Mutations in a minibinder designed against 6,7-dimethyl-8-ribityllumazine synthase

Target sequence: MTISLGFVIAEFNRDLTYQMELLGREHAEFLGATVKETILVPGVFDMPLAIKKLCQREDIDAVVTIGSVIEGETDHDQVVMQHAARKIMDLSLEFNKPVTLGIPGPGMTRMAAHERVDYAKRAVEAAVKLVRRL

Starting binder sequence: MSVLEVLAKLMEEIEEGGKNVNVEEVFEFLRSKGVSAEDFNALYIGKYSDDPEKKARADAIKARLKAQE

Modelled complex:
């Protein structure tokens, strides 16, 4: 009936991720979904355990990840994003639940990051669609 | 402090790394005054972009907020 989402949100670049969180919550409400729990983690690299915790809950149908990976803020932004994206896909398969990617980057300027805050909406939309279709 | 002054101060703090501001508190204050996340984002883009359309969008938002004061 009502699709229940869990959010995992990076605190790194919180000025951007808070905007993205608000946009994601508004879109979830528009689609008739409920955000049952939100877990804040320090950075994108720290997401996997939080994703697993939410995926283990029977009352959460999908997990949405929200982050912003801007060039030059870490020497390893490419590596962080590559590993995070791979692990997100692995966890989705392990728990048989959608885990969607609302994390623009790597290699973007701060201006580009502001232009891409709507990625949170897209990740929410994808999660809802996947729950409905699969 | 006016909404426009709070916005200008927040944008300056973000440019300087954002470490001296409680971002969530400021955004919630701004939302209570009719500044959505989309409004703030468009204002930020317009301030730092060379694109005339993005600057015009930001100017329209500023005009609306000034009229509400």
């Amino acid at each position: 009936m009502t699709i229940s989402l869990g959010f995992v949100i990076a605190e790194f670049n919180r000025d951007l991720t808070y905007q993205m969180e608000l946009l994601g919550r508004e879109h979830a409400e528009f689609l008739g979904a409920t955000v049952k729990e939100t877990i804040l983690v320090p950075g994108v690299f720290d997401m996997p355990l939080a994703i697993k915790k939410l995926c283990q809950r029977e009352d959460i149908d999908a997990v949405v990840t929200i982050g912003s990976v801007i060039e030059g803020e870490t020497d390893h932004d490419q590596v962080v994003m590559q590993h995070a994206a791979r692990k997100i896909m692995d966890l989705s398969l392990e728990f048989n639940k959608p885990v969607t990617l609302g994390i623009p980057g790597p290699g973007m300027t701060r201006m580009a990051a502001h232009e891409r805050v709507d990625y949170a909406k897209r990740a929410v939309e994808a999660a809802v669609k996947l729950v409905r279709r699969l | 402090m006016s909404v426009l002054e709070v916005l200008a101060k927040l944008m300056e703090e973000i440019e300087e790394g954002g470490k001296n501001v409680n971002v969530e508190e400021v955004f919630e204050f701004l939302r209570s005054k009719g500044v959505s996340a989309e409004d703030f984002n468009a204002l930020y883009i317009g301030k730092y972009s060379d694109d005339p359309e993005k600057k015009a969008r930001a100017d329209a938002i500023k005009a609306r907020l000034k009229a509400q004061e």

The site on the target, 6,7-dimethyl-8-ribityllumazine synthase, spanned two helical stretches. One presented Tyr18, Gln19, Leu22 and Leu23 between charged residues, and the other Met111, His114, Glu115 and Lys121. The 69-residue binder met them mainly with helices 2 and 3. All structures and outcomes described here were computed, and none was measured. Each mutant was compared with the template, the best design up to that point.

The first mutant changed binder asparagine 41 to leucine and tyrosine 48 to methionine, both in helix 3. Asn41 had hydrogen-bonded to the backbone and side chain of target His114 and touched Val117, while Tyr48 had grazed target Met111. The pair was expected to hurt. No reliable pose emerged. Leucine cannot make those hydrogen bonds, a plausible cause, but neither mutation was tested alone.

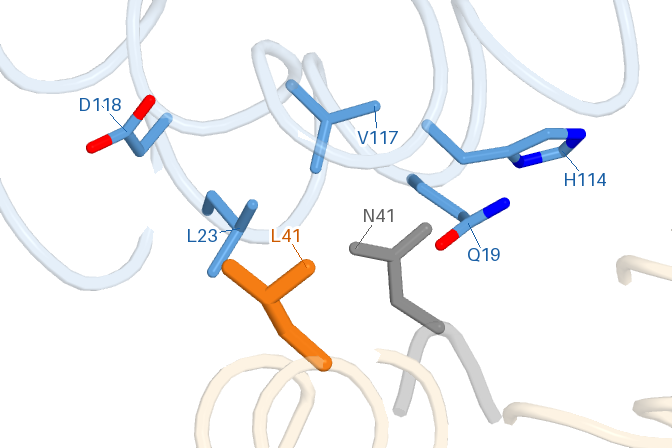
Binder asparagine 41 (gray) to leucine (orange), with target residues including His114 and Val117 in blue. Only one of the repeated predictions is pictured each time, with dashes for its possible hydrogen bonds; the discussion ignores those that don't recur across predictions.

Binder glutamate 38 to aspartate, in helix 3, was combined with serine 49 to methionine, in a loop. Glu38 had touched target Leu23 and formed a salt bridge with target Lys121, close to the like-charged Glu26; Ser49 had scarcely reached target Met111. This mutant was a poorer predicted binder, and its placement was uncertain. The shorter aspartate may have reached the lysine less easily, although the methionine could also have been responsible.

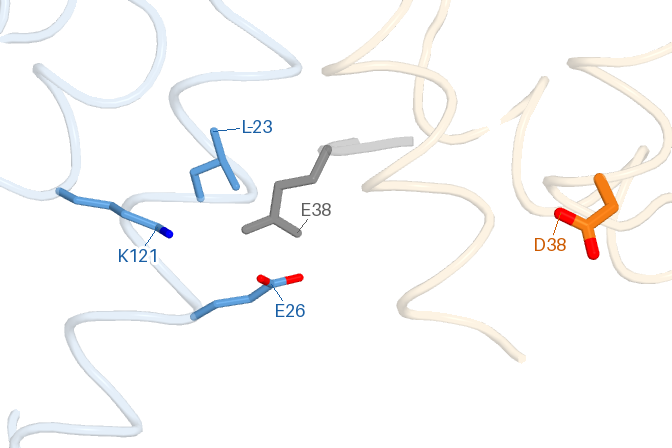
Binder glutamate 38 to aspartate, overlaid on the template pose near target Leu23, Glu26 and Lys121.

In helix 2, binder arginine 31 to glutamate replaced a side chain that had rested on target Leu22. Predicted binding weakened. There was no dependable pose to inspect, but repulsion from nearby target Glu26 was a possible reason.

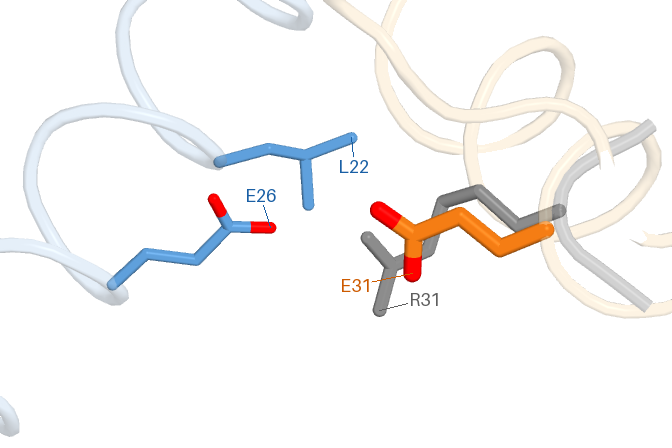
Binder arginine 31 to glutamate, overlaid on the template pose near target Leu22 and Glu26.

Binder glutamate 24 to alanine, in helix 2, was paired with asparagine 41 to aspartate. Glu24 had formed a salt bridge with target Arg14 and touched Tyr18, and Asn41 had bonded to target His114. The result was a poorer predicted binder that could not be placed with confidence. Either the missing charge at 24 or the missing hydrogen-bond donor at 41 might have accounted for it.

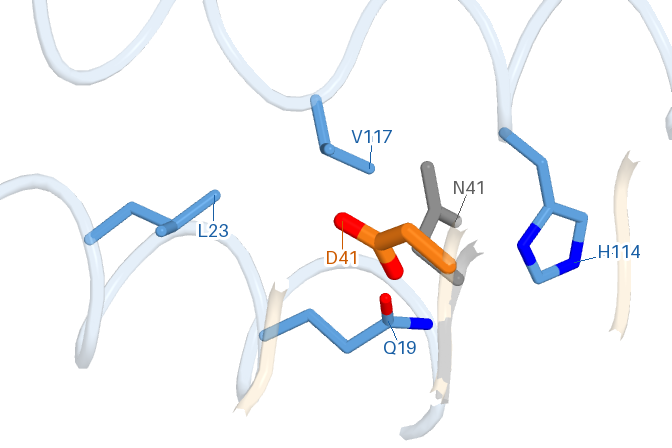
Binder asparagine 41 to aspartate, overlaid on the template pose near target Gln19, His114 and Val117.

Binder glutamate 24 to aspartate shortened the acid that met target Arg14 and Tyr18. Predicted binding was essentially unchanged, and the template stayed. Aspartate kept both contacts, which probably sufficed even though other binder residues lost some packing against target Tyr18 and Gln19.

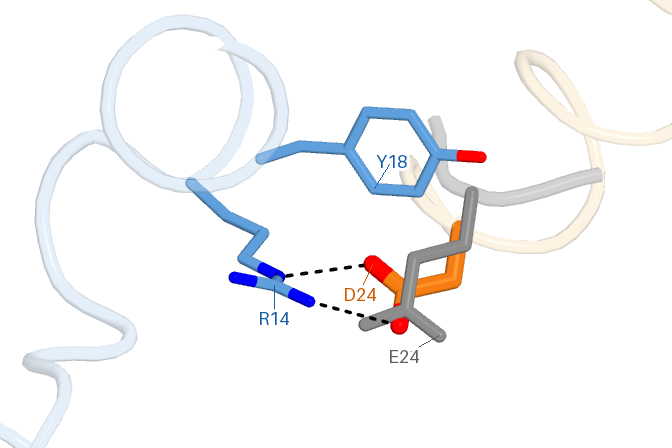
Binder glutamate 24 to aspartate, with target Arg14 and Tyr18.

Binder tyrosine 44 to aspartate replaced a helix 3 ring that had lain against target His114. The mutation was expected to hurt, and it left the pose unresolved. A small charged group was presumably a poor substitute for a broad aromatic surface.

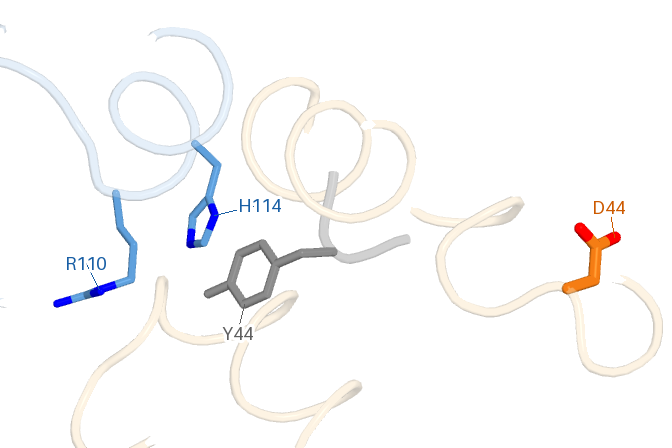
Binder tyrosine 44 to aspartate, overlaid on the template pose near target Arg110 and His114.

Binder glutamate 38 to histidine altered the residue lying among target Leu23, Glu26 and Lys121. It made little predicted difference and was not kept. Histidine still touched target Leu23 and exchanged the salt bridge for a hydrogen bond to target Glu26. Relief of charge repulsion may have offset that loss and a few others elsewhere.

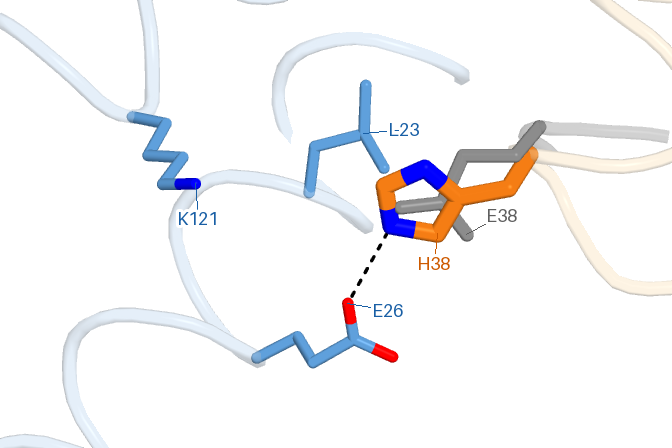
Binder glutamate 38 to histidine, with target Leu23, Glu26 and Lys121.

Binder arginine 31 to valine returned to the contact with target Leu22. The computed effect was neutral, so arginine remained. Valine made no lasting contact, while binder Phe27 gained one with that leucine. The arginine therefore seemed dispensable, suggesting that the earlier glutamate had suffered from its negative charge.

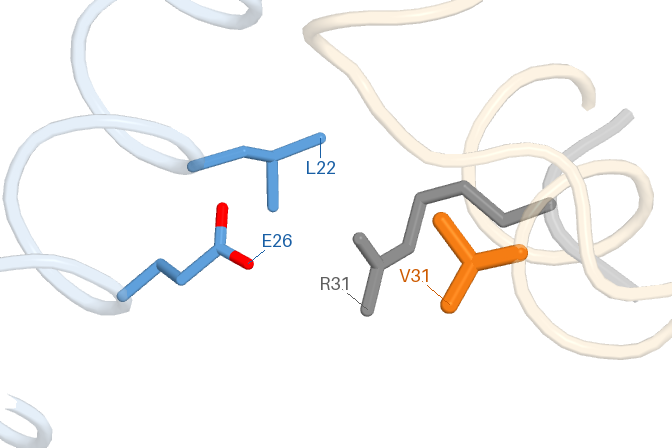
Binder arginine 31 to valine, with target Leu22 and Glu26.

Binder tyrosine 48 to phenylalanine removed the hydroxyl from a ring that had only brushed target Met111. This was expected to help, and the mutant became the template. Phe48 settled against the methionine, although three packing contacts elsewhere lapsed. The less polar ring probably suited this hydrophobic partner better.

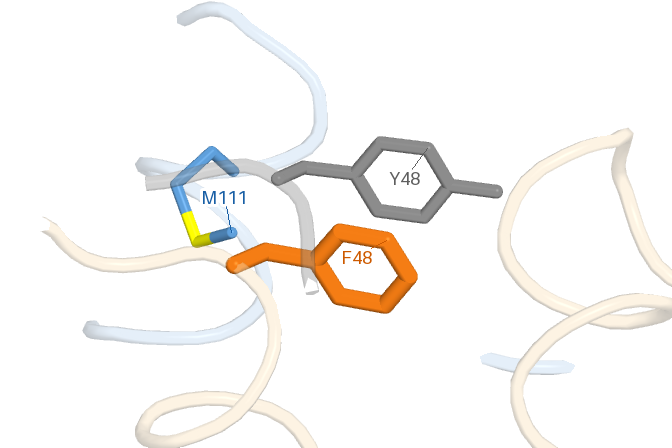
Binder tyrosine 48 to phenylalanine, with target Met111.

On that template, binder phenylalanine 40 to tryptophan enlarged a helix 3 residue that had pressed on target Gln19. It gave a poorer predicted binder. Tryptophan kept that contact and hydrogen-bonded to target His114, but binder Asn41 lost its bond to the same residue's backbone. The larger ring may have disturbed its neighbor at a cost that the added contacts did not repay.

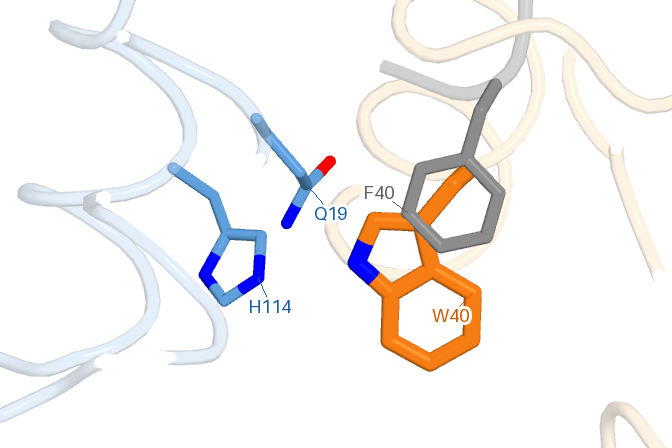
Binder phenylalanine 40 to tryptophan, with target Gln19 and His114.

Binder valine 23 to proline changed a helix 2 residue that had touched target Asp15 and Tyr18. The mutation was expected to hurt greatly. Proline retained both partners and added target Arg14, so the contacts did not explain the loss. Its rigid ring and lack of a backbone amide hydrogen may have been unfavorable here.

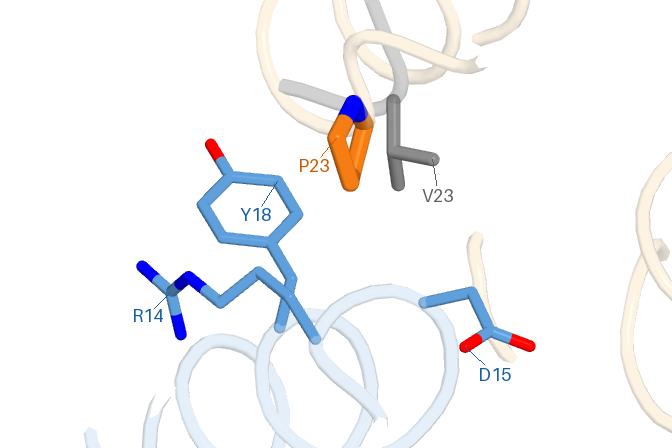
Binder valine 23 to proline, with target Arg14, Asp15 and Tyr18.

Binder glutamate 15 to lysine reversed a charge in helix 1, at a residue in marginal contact with target Arg110. The mutant was a far better predicted binder and became the template. Lysine's contact was just as marginal, leaving no direct explanation. Longer-range electrostatics or an effect within the binder may have contributed.

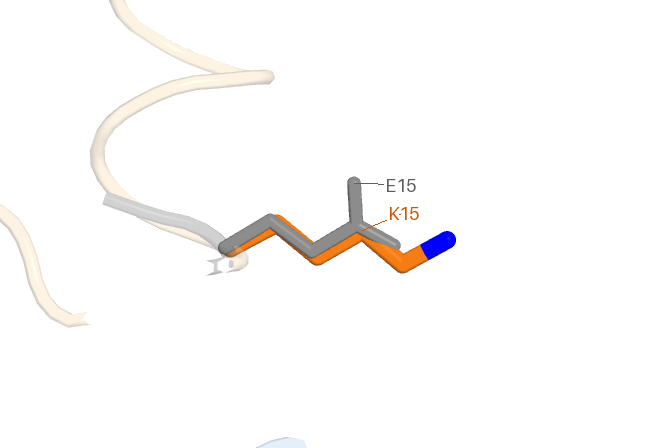
Binder glutamate 15 to lysine, with no target residue close enough to be drawn.

Binder phenylalanine 27 to leucine replaced a helix 2 ring that had covered target Tyr18, Gln19 and Leu22. Predicted binding fell sharply. Leucine kept two partners but missed Gln19, and binder Val23 lost touch with target Tyr18. Despite new bonds from other residues to target Glu26, the smaller side chain apparently filled the space less well in this pose.

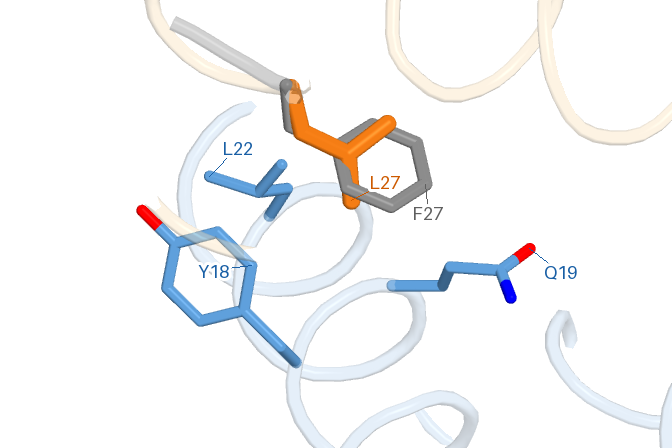
Binder phenylalanine 27 to leucine, with target Tyr18, Gln19 and Leu22.

Binder phenylalanine 40 to tyrosine added a hydroxyl to the ring beside target Gln19. This produced a far poorer predicted binder. The ring kept its contact, but binder Asn41 gained a bond to target Gln19 and lost the one to the target His114 backbone. Tryptophan had cost the same bond, suggesting little tolerance for a larger, more polar ring.

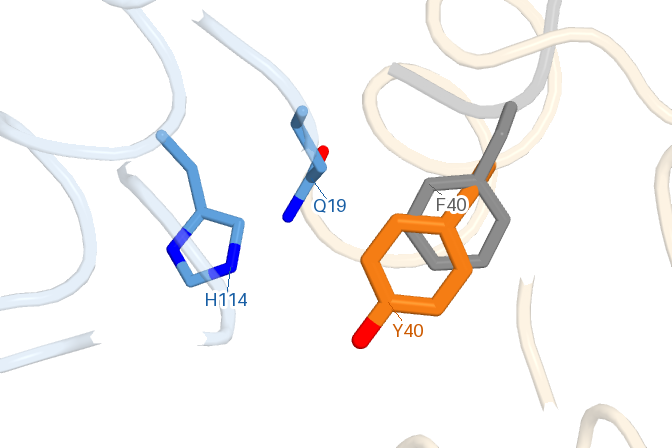
Binder phenylalanine 40 to tyrosine, with target Gln19 and His114.

Binder glutamate 38 to leucine removed the charge that had paired with target Lys121 and sat near target Glu26. It was expected to hurt considerably. Leucine only skimmed target Leu23. Given that histidine had been tolerated, the position seemed to need a side chain able to reach and bond with a polar partner.

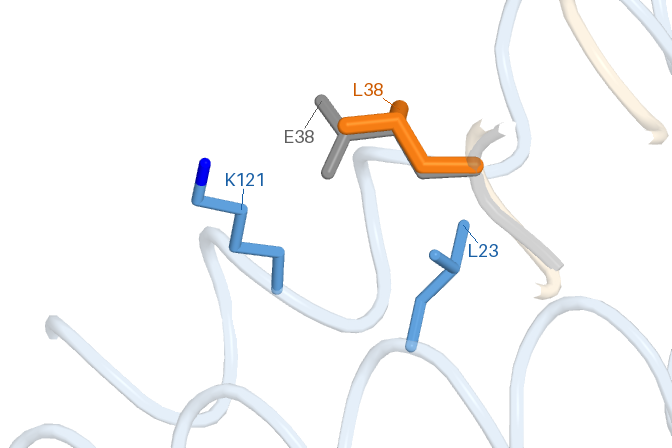
Binder glutamate 38 to leucine, with target Leu23 and Lys121.

Binder phenylalanine 27 to leucine was then combined with isoleucine 45 to tyrosine, in helix 3. Phe27 had touched target Tyr18, Gln19 and Leu22, and Ile45 had touched target Met111 and Glu115. Together they gave a better predicted binder, and both entered the template. Tyr45 hydrogen-bonded to target Glu115 and the Met111 backbone, lying against both residues and His114. The pose shifted: Leu27 now met target Leu22 and Arg25, binder Ile14 and Val21 engaged target Tyr18, and binder Glu24 left target Arg14. Because leucine alone had been strongly unfavorable on the same template, the tyrosine probably drove the gain, perhaps by anchoring a pose that suited the smaller residue. It was not tested without the leucine.

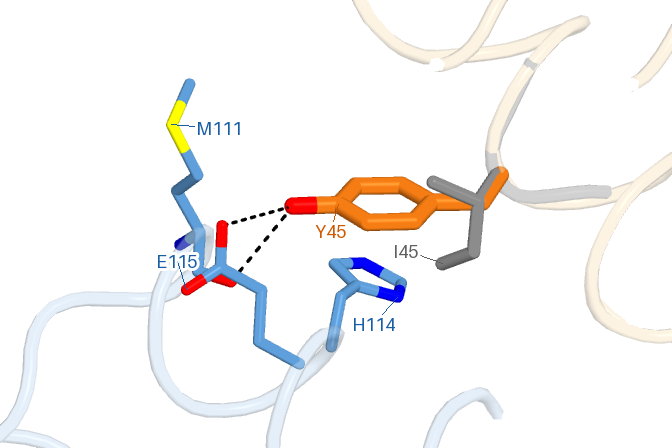
Binder isoleucine 45 to tyrosine, with the earlier binder overlaid on the new pose near target Met111, His114 and Glu115.

Binder valine 23 to glutamate changed a residue that now nestled among target Tyr18, Glu21 and Leu22, its backbone hydrogen-bonded to Tyr18. The mutation was expected to hurt. Glutamate gained a salt bridge with target Arg14 but lost the backbone bond and the leucine contact. Those losses, with repulsion from target Glu21, probably outweighed the new ion pair.

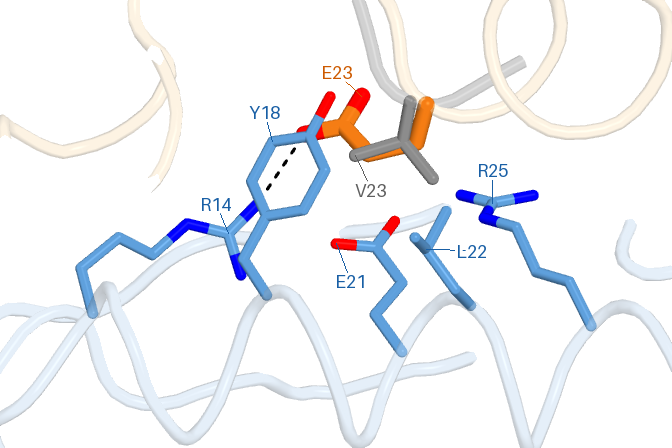
Binder valine 23 to glutamate, with target Arg14, Tyr18, Glu21 and Leu22.

Binder valine 23 to histidine placed a ring where valine had met target Tyr18, Glu21 and Leu22. The mutant was a much poorer predicted binder. Histidine touched all three plus target Arg25, and hydrogen-bonded to Glu21 and the Tyr18 backbone. However, the bond from its own backbone was lost, as was one between binder Asn41 and target Gln19. A bulky polar group may have fitted poorly despite its extra contacts.

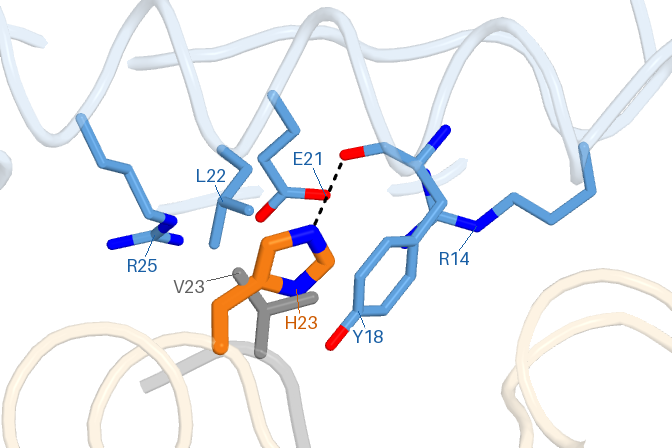
Binder valine 23 to histidine, with target Tyr18, Glu21, Leu22 and Arg25.

The best design carried glutamate 15 to lysine, phenylalanine 27 to leucine, isoleucine 45 to tyrosine and tyrosine 48 to phenylalanine. It was a far better predicted binder than the starting design, with a confidently modelled interface.

Final binder sequence: MSVLEVLAKLMEEIKEGGKNVNVEEVLEFLRSKGVSAEDFNALYYGKFSDDPEKKARADAIKARLKAQE

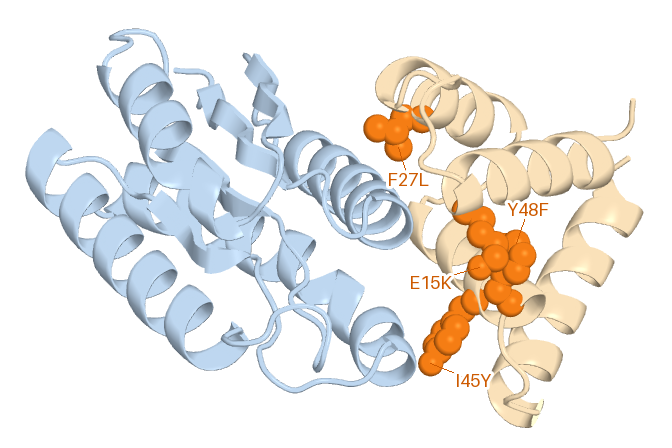
The final complex, with the target pale blue, the binder pale orange and side chains that differ from the start as orange spheres.

Overall, the predictions favored a binder that laid hydrophobic side chains along target Tyr18 and Leu22 and surrounded them with polar contacts. In helix 2, this meant a compact valine at 23, with leucine at 27 favored only alongside Tyr45. Binder Glu24 and Arg31 finished in salt bridges with target Arg25 and Glu29, respectively. In helix 3, the preferred residues were a polar side chain with enough reach at 38, phenylalanine at 40 and probably asparagine at 41 by target Gln19, and tyrosines at 44 and 45 against target His114, the latter also bonding to target Met111 and Glu115. Binder Lys15 and Phe48 were favored too, although neither made a steady contact in the final interface. The predictions argued against proline, glutamate or histidine at binder position 23, acids at 31 or 44, leucine at 38 and larger rings at 40, even where these added contacts.